# Mutating a minibinder against an Alteromonadaceae Sel1 repeat protein

The target, a Sel1 repeat family protein: MDFSKLKKMLLVAAVSALPALSFAQDVEVITVEGGEGPILSRNQQEYSLAVEQAMLALHAKNYESSYRLLTKGARFGNKQSQFYLAMSYFNGWGTEIDNKQGWLWLNVAMEARNSQWNHSFKKIADAIPEEIQTAWQADVAHHIETYGAQATEHNCKRYRPTGSSITEIICEREFDGS

The starting 63-residue minibinder: EEDLEGMSISELQKLKMKYTKKYDKKSKDDDDDDDDDDELFELLLMIMKIKFKIMLKEEKEKQ

Co-folded model of the target and the binder:
């Protein structure tokens, strides 16, 4: 069987016919698949639909679907998706339990702040020994650099609910024409 | 915390199994109200604490 000759024929045809393959390689370098790097959604409907479908699947306890959809929303930079992706890793919802991934995503989500999430964060942090938190600190910083509000074009604003002395932080992405 | 700190690795493994069985039983009980979700979360936190205590004790025994 002459695989070497077949490879050479395909390579020659690919090289001469595929200047666009060089552009496809550039697209592959820019487009991140398999859960690595942020996804910069181009329009509000795509972003909002992914987040909405993630939360519907989670509420329905359709955990295989919710895990995939939350991962997509988290890579968009959506804080609710990042928080519930963290909870999915801590609980094993649609994925094996992974306390490190849960901790990484929780810390990214906590760029936004509210009383419920502050409470959950404190309880989880109390369950993870200080030695482990210190060992993971560089990976947390890298995760925030990769998926945080700055990397995903979200603006975080301080907000004080009426009648509350507690400041919340809300992180939202603005789209053109919204 | 004092209870976990004084326990051997074998005792911690048994305690982890006890809480895991509690979690599995509670998660199958489909009464489904908010109290169940809070209890499930507390069980997960306890299981997590025990896992880390085991990990740290195992690391010290390598010394």
């Amino acid at each position: 069987m002459d695989f070497s000759k077949l490879k050479k024929m395909l390579l020659v045809a690919a090289v001469s016919a595929l200047p666009a393959l060089s552009f496809a390689q550039d697209v592959e370098v820019i487009t991140v698949e398999g859960g690595e790097g942020p996804i910069l959604s181009r329009n509000q409907q795509e972003y909002s639909l992914a987040v909405e479908q993630a939360m519907l699947a989670l509420h329905a306890k359709n955990y295989e679907s919710s895990y995939r959809l939350l991962t997509k929303g988290a890579r968009f930079g959506n804080k609710q998706s990042q928080f519930y992706l963290a909870m999915s890793y801590f609980n094993g919802w649609g994925t094996e339990i992974d306390n490190k991934q849960g901790w990484l995503w929780l810390n990214v989500a906590m760029e936004a702040r509210n009383s419920q999430w502050n409470h959950s964060f404190k309880k989880i942090a109390d369950a993870i020994p200080e030695e482990i938190q210190t060992a993971w600190q560089a990976d947390v910083a890298h995760h925030i650099e990769t998926y945080g509000a700055q990397a995903t074009e979200h603006n975080c604003k301080r907000y004080r609910p009426t009648g509350s002395s507690i400041t919340e932080i809300i992180c939202e992405r603005e789209f053109d024409g919204s | 915390e004092e209870d976990l700190e004084g326990m051997s690795i074998s005792e911690l493994q048994k305690l982890k199994m006890k809480y895991t069985k509690k979690y599995d039983k509670k998660s199958k009980d489909d009464d489904d109200d908010d109290d169940d979700d809070d209890e499930l979360f507390e069980l997960l936190l306890m299981i997590m604490k025990i896992k880390f205590k085991i990990m740290l004790k195992e690391e010290k025994e390598k010394q």

The site is a largely helical surface, met by the binder's second helix. Binder Phe41 and Leu45 rest against target Lys123 and Ile124, and binder Glu42 forms a salt bridge with that lysine. Binder Leu44 meets target Asn91, while binder Met48 reaches target Phe90, Asn99, Ala127 and Ile128. Farther along, binder Phe52 sits in a hydrophobic patch of target Ile128, Pro129, Ile132 and Trp136.

All structures and outcomes here are computed rather than measured, each effect reflecting how a predicted interface is rated.

## p.Phe41Leu/p.Lys49Phe/p.Phe52Tyr

Together these mutations give a large predicted loss. They alter both interface phenylalanines and put a ring where binder Lys49 lay against target Ala127. No reliable binding mode emerges, so the cause stays unresolved.

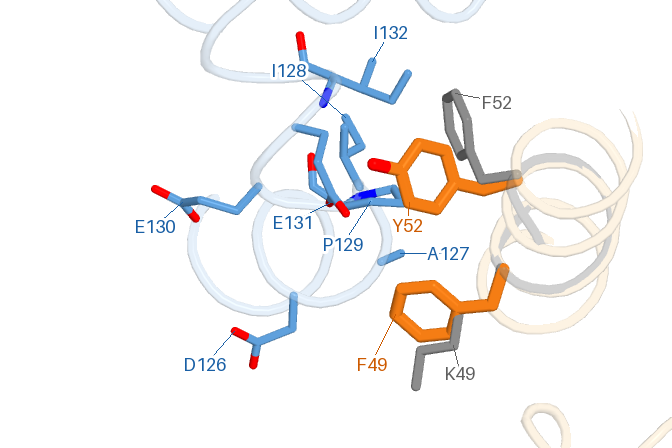
Mutations p.Phe52Tyr/p.Lys49Phe overlaid on the earlier pose near target Ala127 and Pro129, with old side chains gray, new ones orange and target residues blue. Only one of the repeated predictions is pictured each time, with dashes for its possible hydrogen bonds; the text follows the consensus of the predictions, so the two can differ.

## p.Glu42Gln/p.Lys51Val/p.Phe52Tyr

This design is predicted to be very harmful. Glutamine removes the charge that paired with target Lys123, valine shortens a side chain grazing target Ile97, and tyrosine brings a hydroxyl to the hydrophobic patch. The binder's placement is too uncertain to read new contacts.

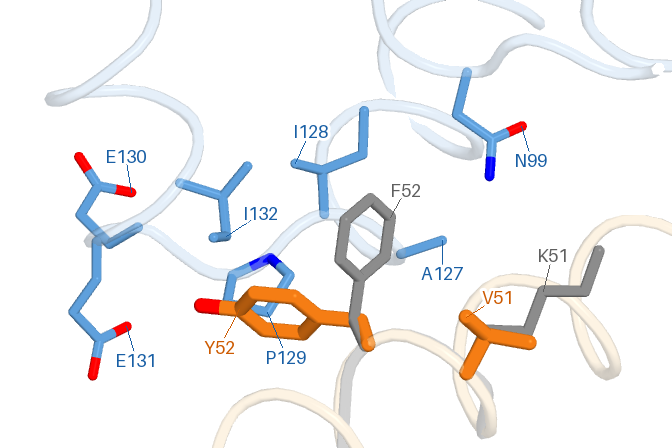
Mutations p.Phe52Tyr/p.Lys51Val overlaid on the earlier pose, near target Asn99 and Ile128.

## p.Tyr23Arg

Arginine at 23 brings a large predicted gain, and this design becomes the running best. On the first helix, the old tyrosine skimmed target Asn91; arginine skims target Ile97. Binder Asp30, in the loop, gains a salt bridge to target Lys61. Arginine's own contact hardly explains the gain, so the effect may be indirect.

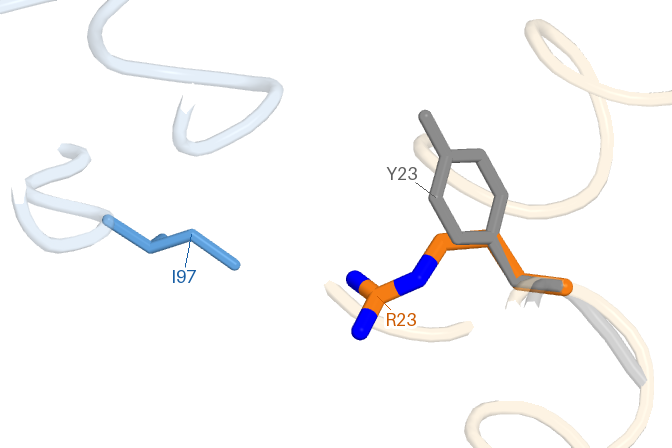
Mutation p.Tyr23Arg beside target Ile97, with the old binder overlaid on the new pose.

## p.Met17Ala/p.Asp29Ser/p.Leu45Val

These mutations are predicted to be harmless, but offer no gain and are not kept. Binder positions 17 and 29 make no lasting target contact before or after. Val45 keeps target Lys123 but loses Ile124, suggesting that leucine's extra reach is dispensable.

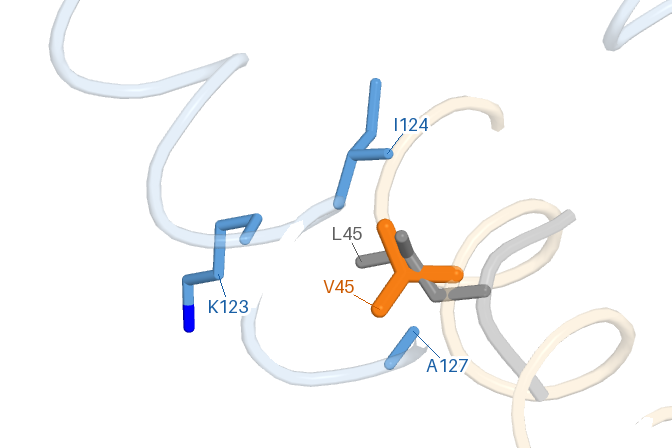
Mutation p.Leu45Val beside target Lys123, Ile124 and Ala127.

## p.Asp29Ser/p.Leu40Ile/p.Phe52Tyr

A large predicted loss follows. Binder Ser29 stays free, and binder Ile40 only brushes target Asn91. The new tyrosine hydrogen-bonds to target Asn99 but leaves Ile128, while binder Leu56 loses target Ile132. The polar bond may not repay the lost packing.

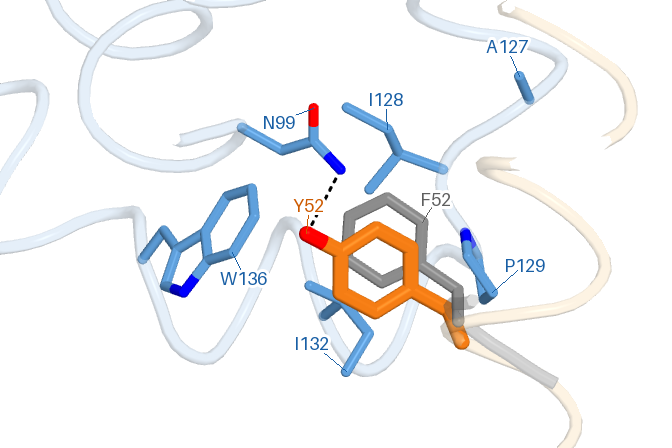
Mutation p.Phe52Tyr among target Asn99, Ile128 and Trp136.

## p.Asp37Glu

Glutamate at 37 is predicted to be neutral, and the running best stands. Neither acid engages the target steadily from this second-helix position. Binder Asp30 loses its bridge to target Lys61, so that pairing seems inessential.

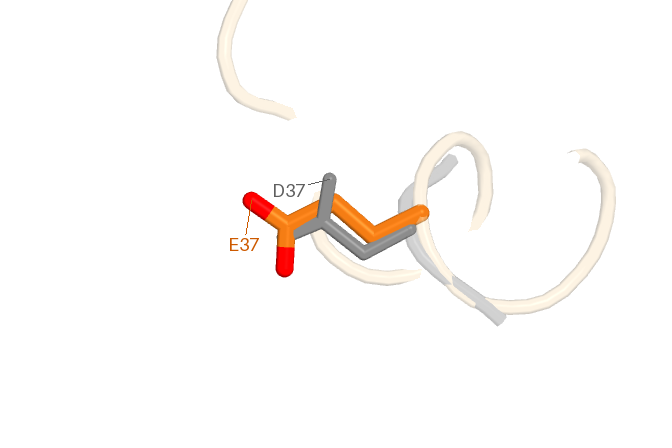
Mutation p.Asp37Glu, with no target residue near enough to draw.

## p.Arg23Leu/p.Leu44Asn/p.Met55His

The predicted loss is large. Binder Leu23 has no stable contact, and binder His55, like methionine, merely grazes target Ile132. Binder Asn44 hydrogen-bonds to target Asn91 but gives up leucine's contact with target Phe90. Losing either that hydrophobic contact or the arginine could be responsible.

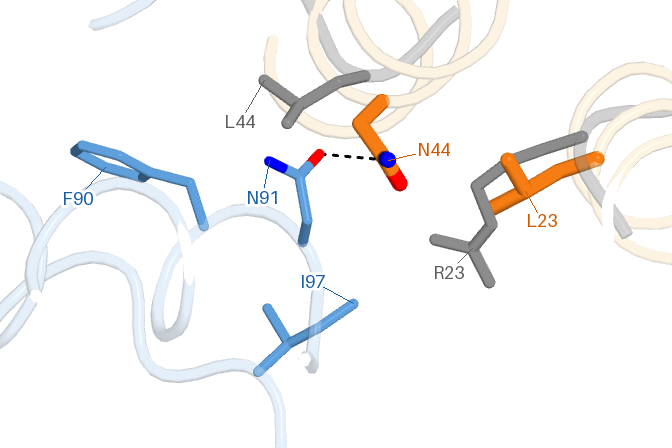
Mutations p.Leu44Asn/p.Arg23Leu near target Phe90, Asn91 and Ile97.

## p.Asp30Asn/p.Asp32Ala/p.Met55Arg

The prediction is essentially unchanged, and the design is set aside. Binder Asn30 drops the bridge to target Lys61, which binder Ala32 now brushes. Binder Arg55 stays at the edge of target Ile132 and Trp136. These loop charges appear to matter little.

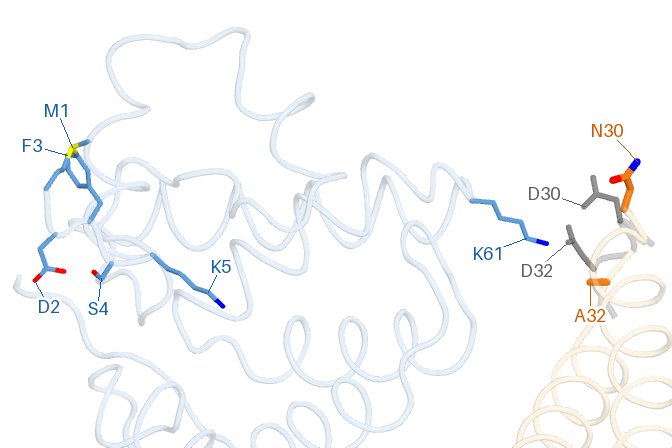
Mutations p.Asp32Ala/p.Asp30Asn near target Asp2 and Lys61.

## p.Glu42Tyr/p.Met55Tyr/p.Leu56Asp

This combination is predicted to be strongly harmful. It removes the acid paired with target Lys123, adds a ring at 55, and puts a carboxylate where leucine met target Pro129, Glu131 and Ile132. An acid plausibly suits that greasy, acidic corner poorly, but there is no dependable pose to check.

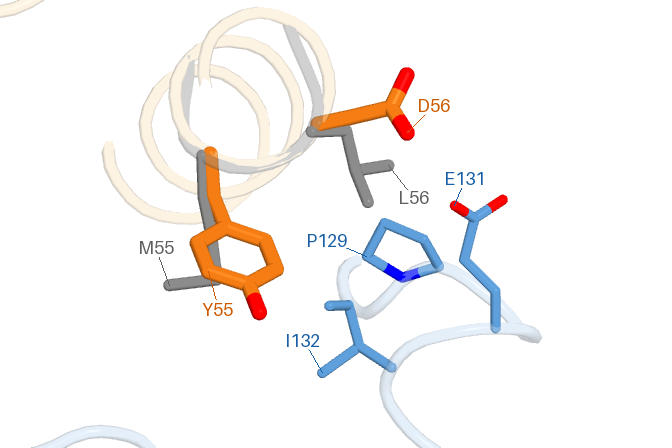
Mutations p.Leu56Asp/p.Met55Tyr overlaid on the earlier pose, beside target Pro129, Glu131 and Ile132.

## p.Phe52Tyr

Tyrosine alone produces a large predicted loss. It hydrogen-bonds to target Asn99 and keeps Pro129, Ile132 and Trp136, but loses Ile128 as the binder shifts. In this background, satisfying the hydroxyl may draw the ring from its seat.

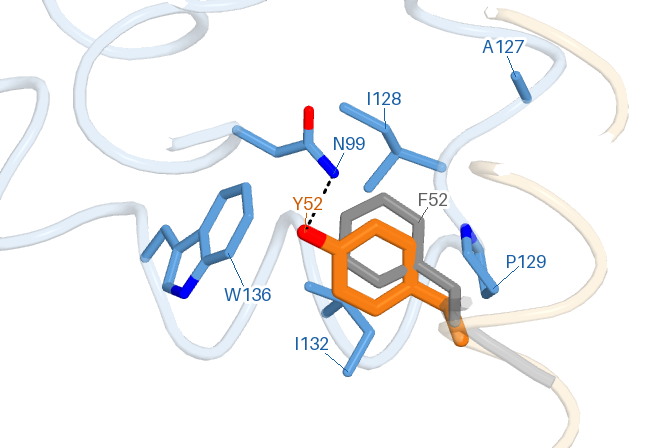
Mutation p.Phe52Tyr with target Asn99, Ile128, Pro129 and Ile132.

## p.Asp32Asn/p.Met48Leu/p.Phe52Tyr

Here there is a predicted loss, though milder than with tyrosine alone. Binder Asn32 meets target Lys61, binder Leu48 loses target Ile128, and binder Tyr52 leaves target Trp136. The binder shifts, its Lys26 and Ser27 gaining hydrogen bonds around target Lys61, Tyr63 and Trp93. These may partly offset the lost packing and the broken salt bridges to target Lys61 and Lys123.

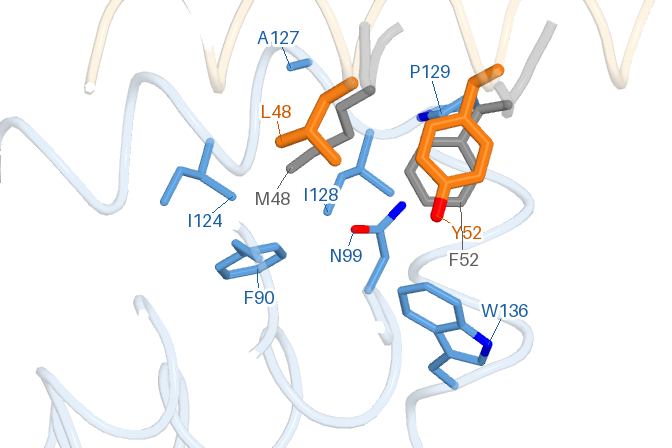
Mutations p.Phe52Tyr/p.Met48Leu among target Phe90, Asn99, Ile128 and Trp136.

## p.Asp32Asn

By itself, asparagine at 32 is predicted to be harmless, and it is not retained. This loop residue trades a glancing contact with target Asp2 for one with target Lys61. The binder's Asp30 bridge again disappears without evident cost.

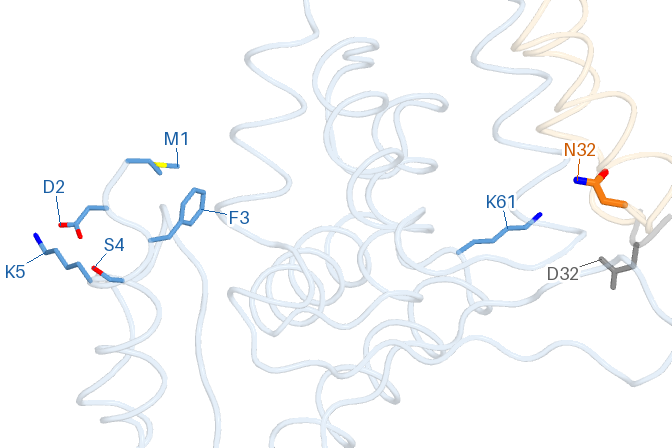
Mutation p.Asp32Asn near target Asp2 and Lys61.

## p.Met48Leu

Leucine alone at 48 is predicted to be very harmful. It keeps target Asn99, Ala127 and Ile128 but loses Phe90. Binder Glu42 also loses its salt bridge, and binder Leu44 leaves target Asn91. This pose may depend on methionine's longer, flexible reach.

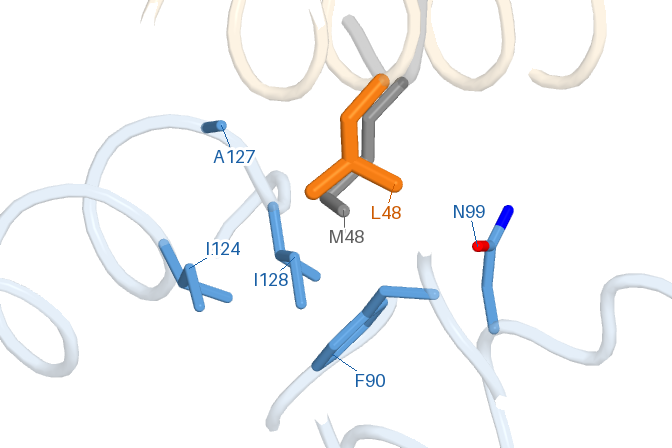
Mutation p.Met48Leu among target Phe90, Asn99, Ala127 and Ile128.

## p.Arg23Ala/p.Leu44Pro/p.Lys51Tyr

The result is a large predicted loss. Binder Ala23 makes no lasting contact, and binder Pro44 gives up target Phe90. Although binder Tyr51 settles against target Asn99, the pose moves and binder Phe41 loses target Ser120 and Lys123. Proline probably distorts the helix, but its effect is not isolated.

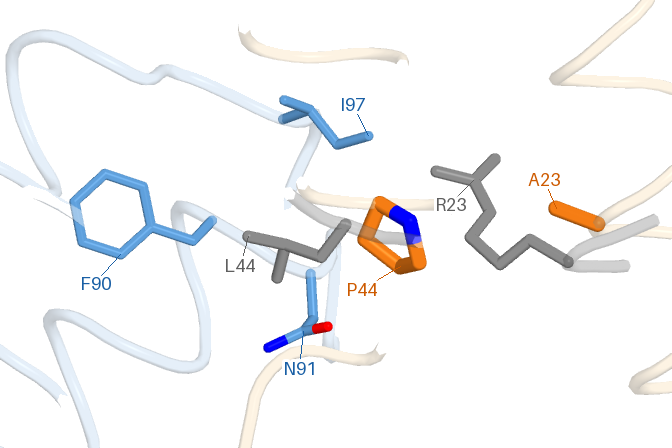
Mutations p.Leu44Pro/p.Arg23Ala near target Phe90, Asn91 and Ile97.

## p.Asp37Glu/p.Leu45Val/p.Phe52Tyr

This set is predicted to be helpful and joins Arg23 in the running best. The binder shifts, and its Glu37 hydrogen-bonds to target Tyr84 while its Val45 keeps target Lys123. Binder Tyr52 leaves target Trp136 but now bonds to Asn99 without surrendering Ile128. The hydrogen bonds from binder Lys26 and Ser27 reappear.

None of these mutations gave a predicted gain earlier, so they seem to cooperate, perhaps because the longer acid supports a pose that accommodates tyrosine.

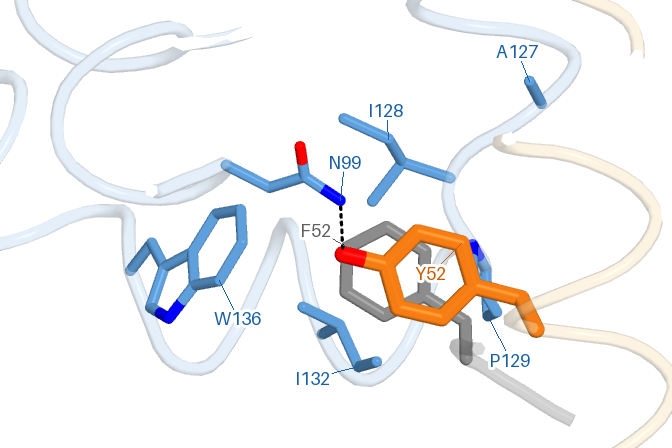
Mutation p.Phe52Tyr beside target Asn99, Ile128, Pro129 and Ile132.

## p.Arg23Leu/p.Met48Gly/p.Lys49His

Against the new running best, this is a large predicted loss. The arginine goes, histidine replaces the lysine lying on target Ala127, and glycine deletes the side chain touching target Phe90, Ile124, Ala127 and Ile128. Glycine could leave a cavity and loosen the helix, though no trustworthy pose confirms it.

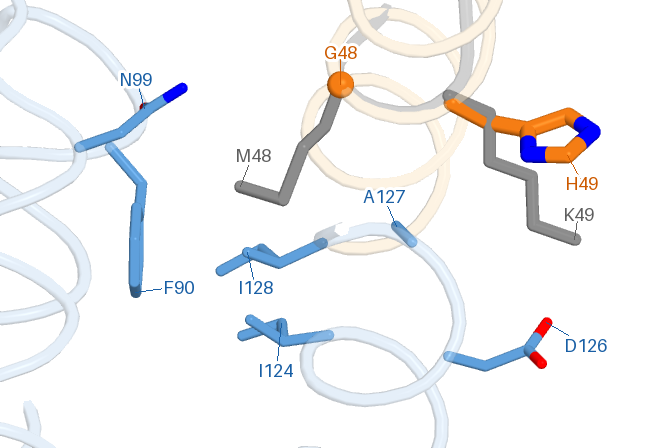
Mutations p.Met48Gly/p.Lys49His overlaid on the earlier pose, near target Phe90 and Ala127.

## p.Asp32Gly/p.Phe41Leu/p.Met48Tyr

These mutations are predicted to be severely harmful, leaving the binder without a convincing placement. Binder Asp32 had no steady partner, whereas binder Phe41 covered target Met87, Ser120, Lys123 and Ile124. Tyrosine may be too bulky for methionine's space, but the changes cannot be separated.

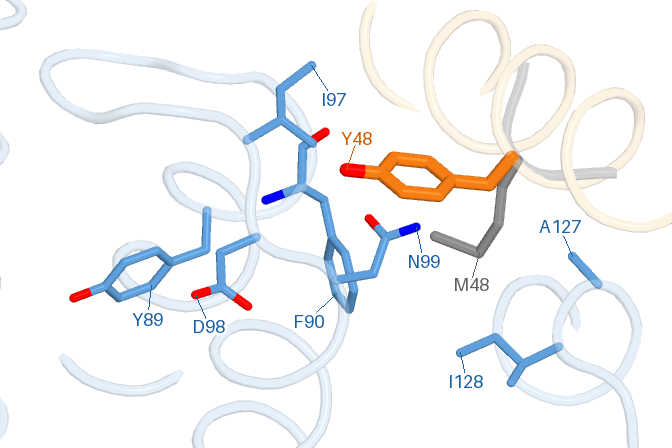
Mutation p.Met48Tyr overlaid on the earlier pose, among target Phe90, Asn99 and Ile128.

## p.Asp38Glu/p.Phe41Leu/p.Met48Leu

A predicted gain makes this design the running best. Binder Glu38 hydrogen-bonds to target His119, where aspartate had no stable contact. Both leucines touch less than their predecessors: binder Leu41 keeps target Ser120 and Ile124, and binder Leu48 only target Ala127.

Binder Tyr52 loses its bond to target Asn99, but binder Arg23 and Glu37 gain bonds to target Asn91 and Gln116, respectively. These polar contacts may explain why leucine at 48 is now tolerated.

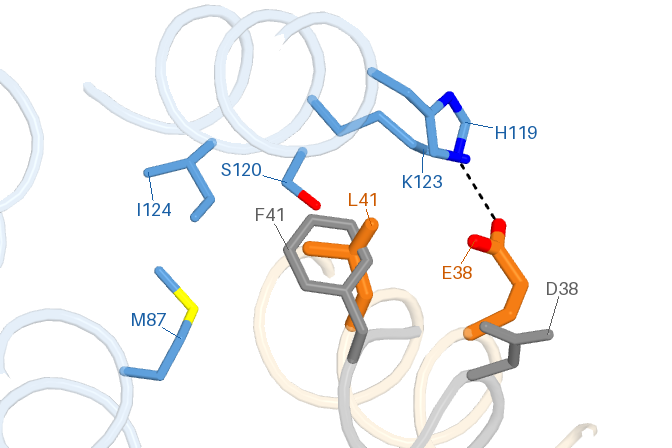
Mutations p.Phe41Leu/p.Asp38Glu near target His119, Ser120 and Ile124.

## What this target wants from a binder

The overall best carries p.Tyr23Arg/p.Asp37Glu/p.Asp38Glu/p.Phe41Leu/p.Leu45Val/p.Met48Leu/p.Phe52Tyr, with a confidently modelled interface and a large predicted gain over the start.

Its sequence: EEDLEGMSISELQKLKMKYTKKRDKKSKDDDDDDDDEEELLELLVMILKIKYKIMLKEEKEKQ

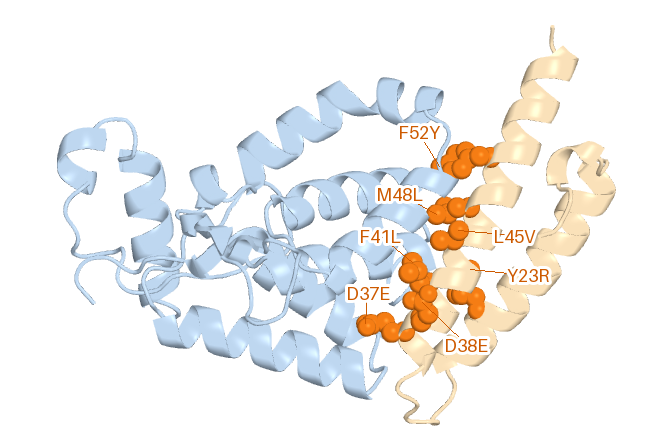
The final complex, with the target pale blue, the binder pale orange and side chains differing from the start as orange spheres.

The predictions favor a helix with hydrophobic side chains at binder 41, 44, 45 and 48, facing target Phe90 and the stretch from Ser120 to Ala127. An aromatic ring at binder 52 covers target Ile128, Pro129 and Ile132.

Around this core, they favor long polar side chains: arginine at binder 23, the only mutation predicted to help alone, and glutamates at 37 and 38, reaching target Tyr84, Gln116 and His119. Binder Lys26, Ser27 and Asp29 add hydrogen bonds, mostly involving backbone, around target Lys61, Tyr63 and Trp93.

The predictions disfavor designs with asparagine or proline at binder 44, glycine or tyrosine at 48, aspartate at 56, or a replacement for Glu42, although each was seen only in combination. Binder Leu48 and Tyr52 depend on context: each is predicted to be very harmful alone, and is favored only alongside mutations that extend the polar contacts.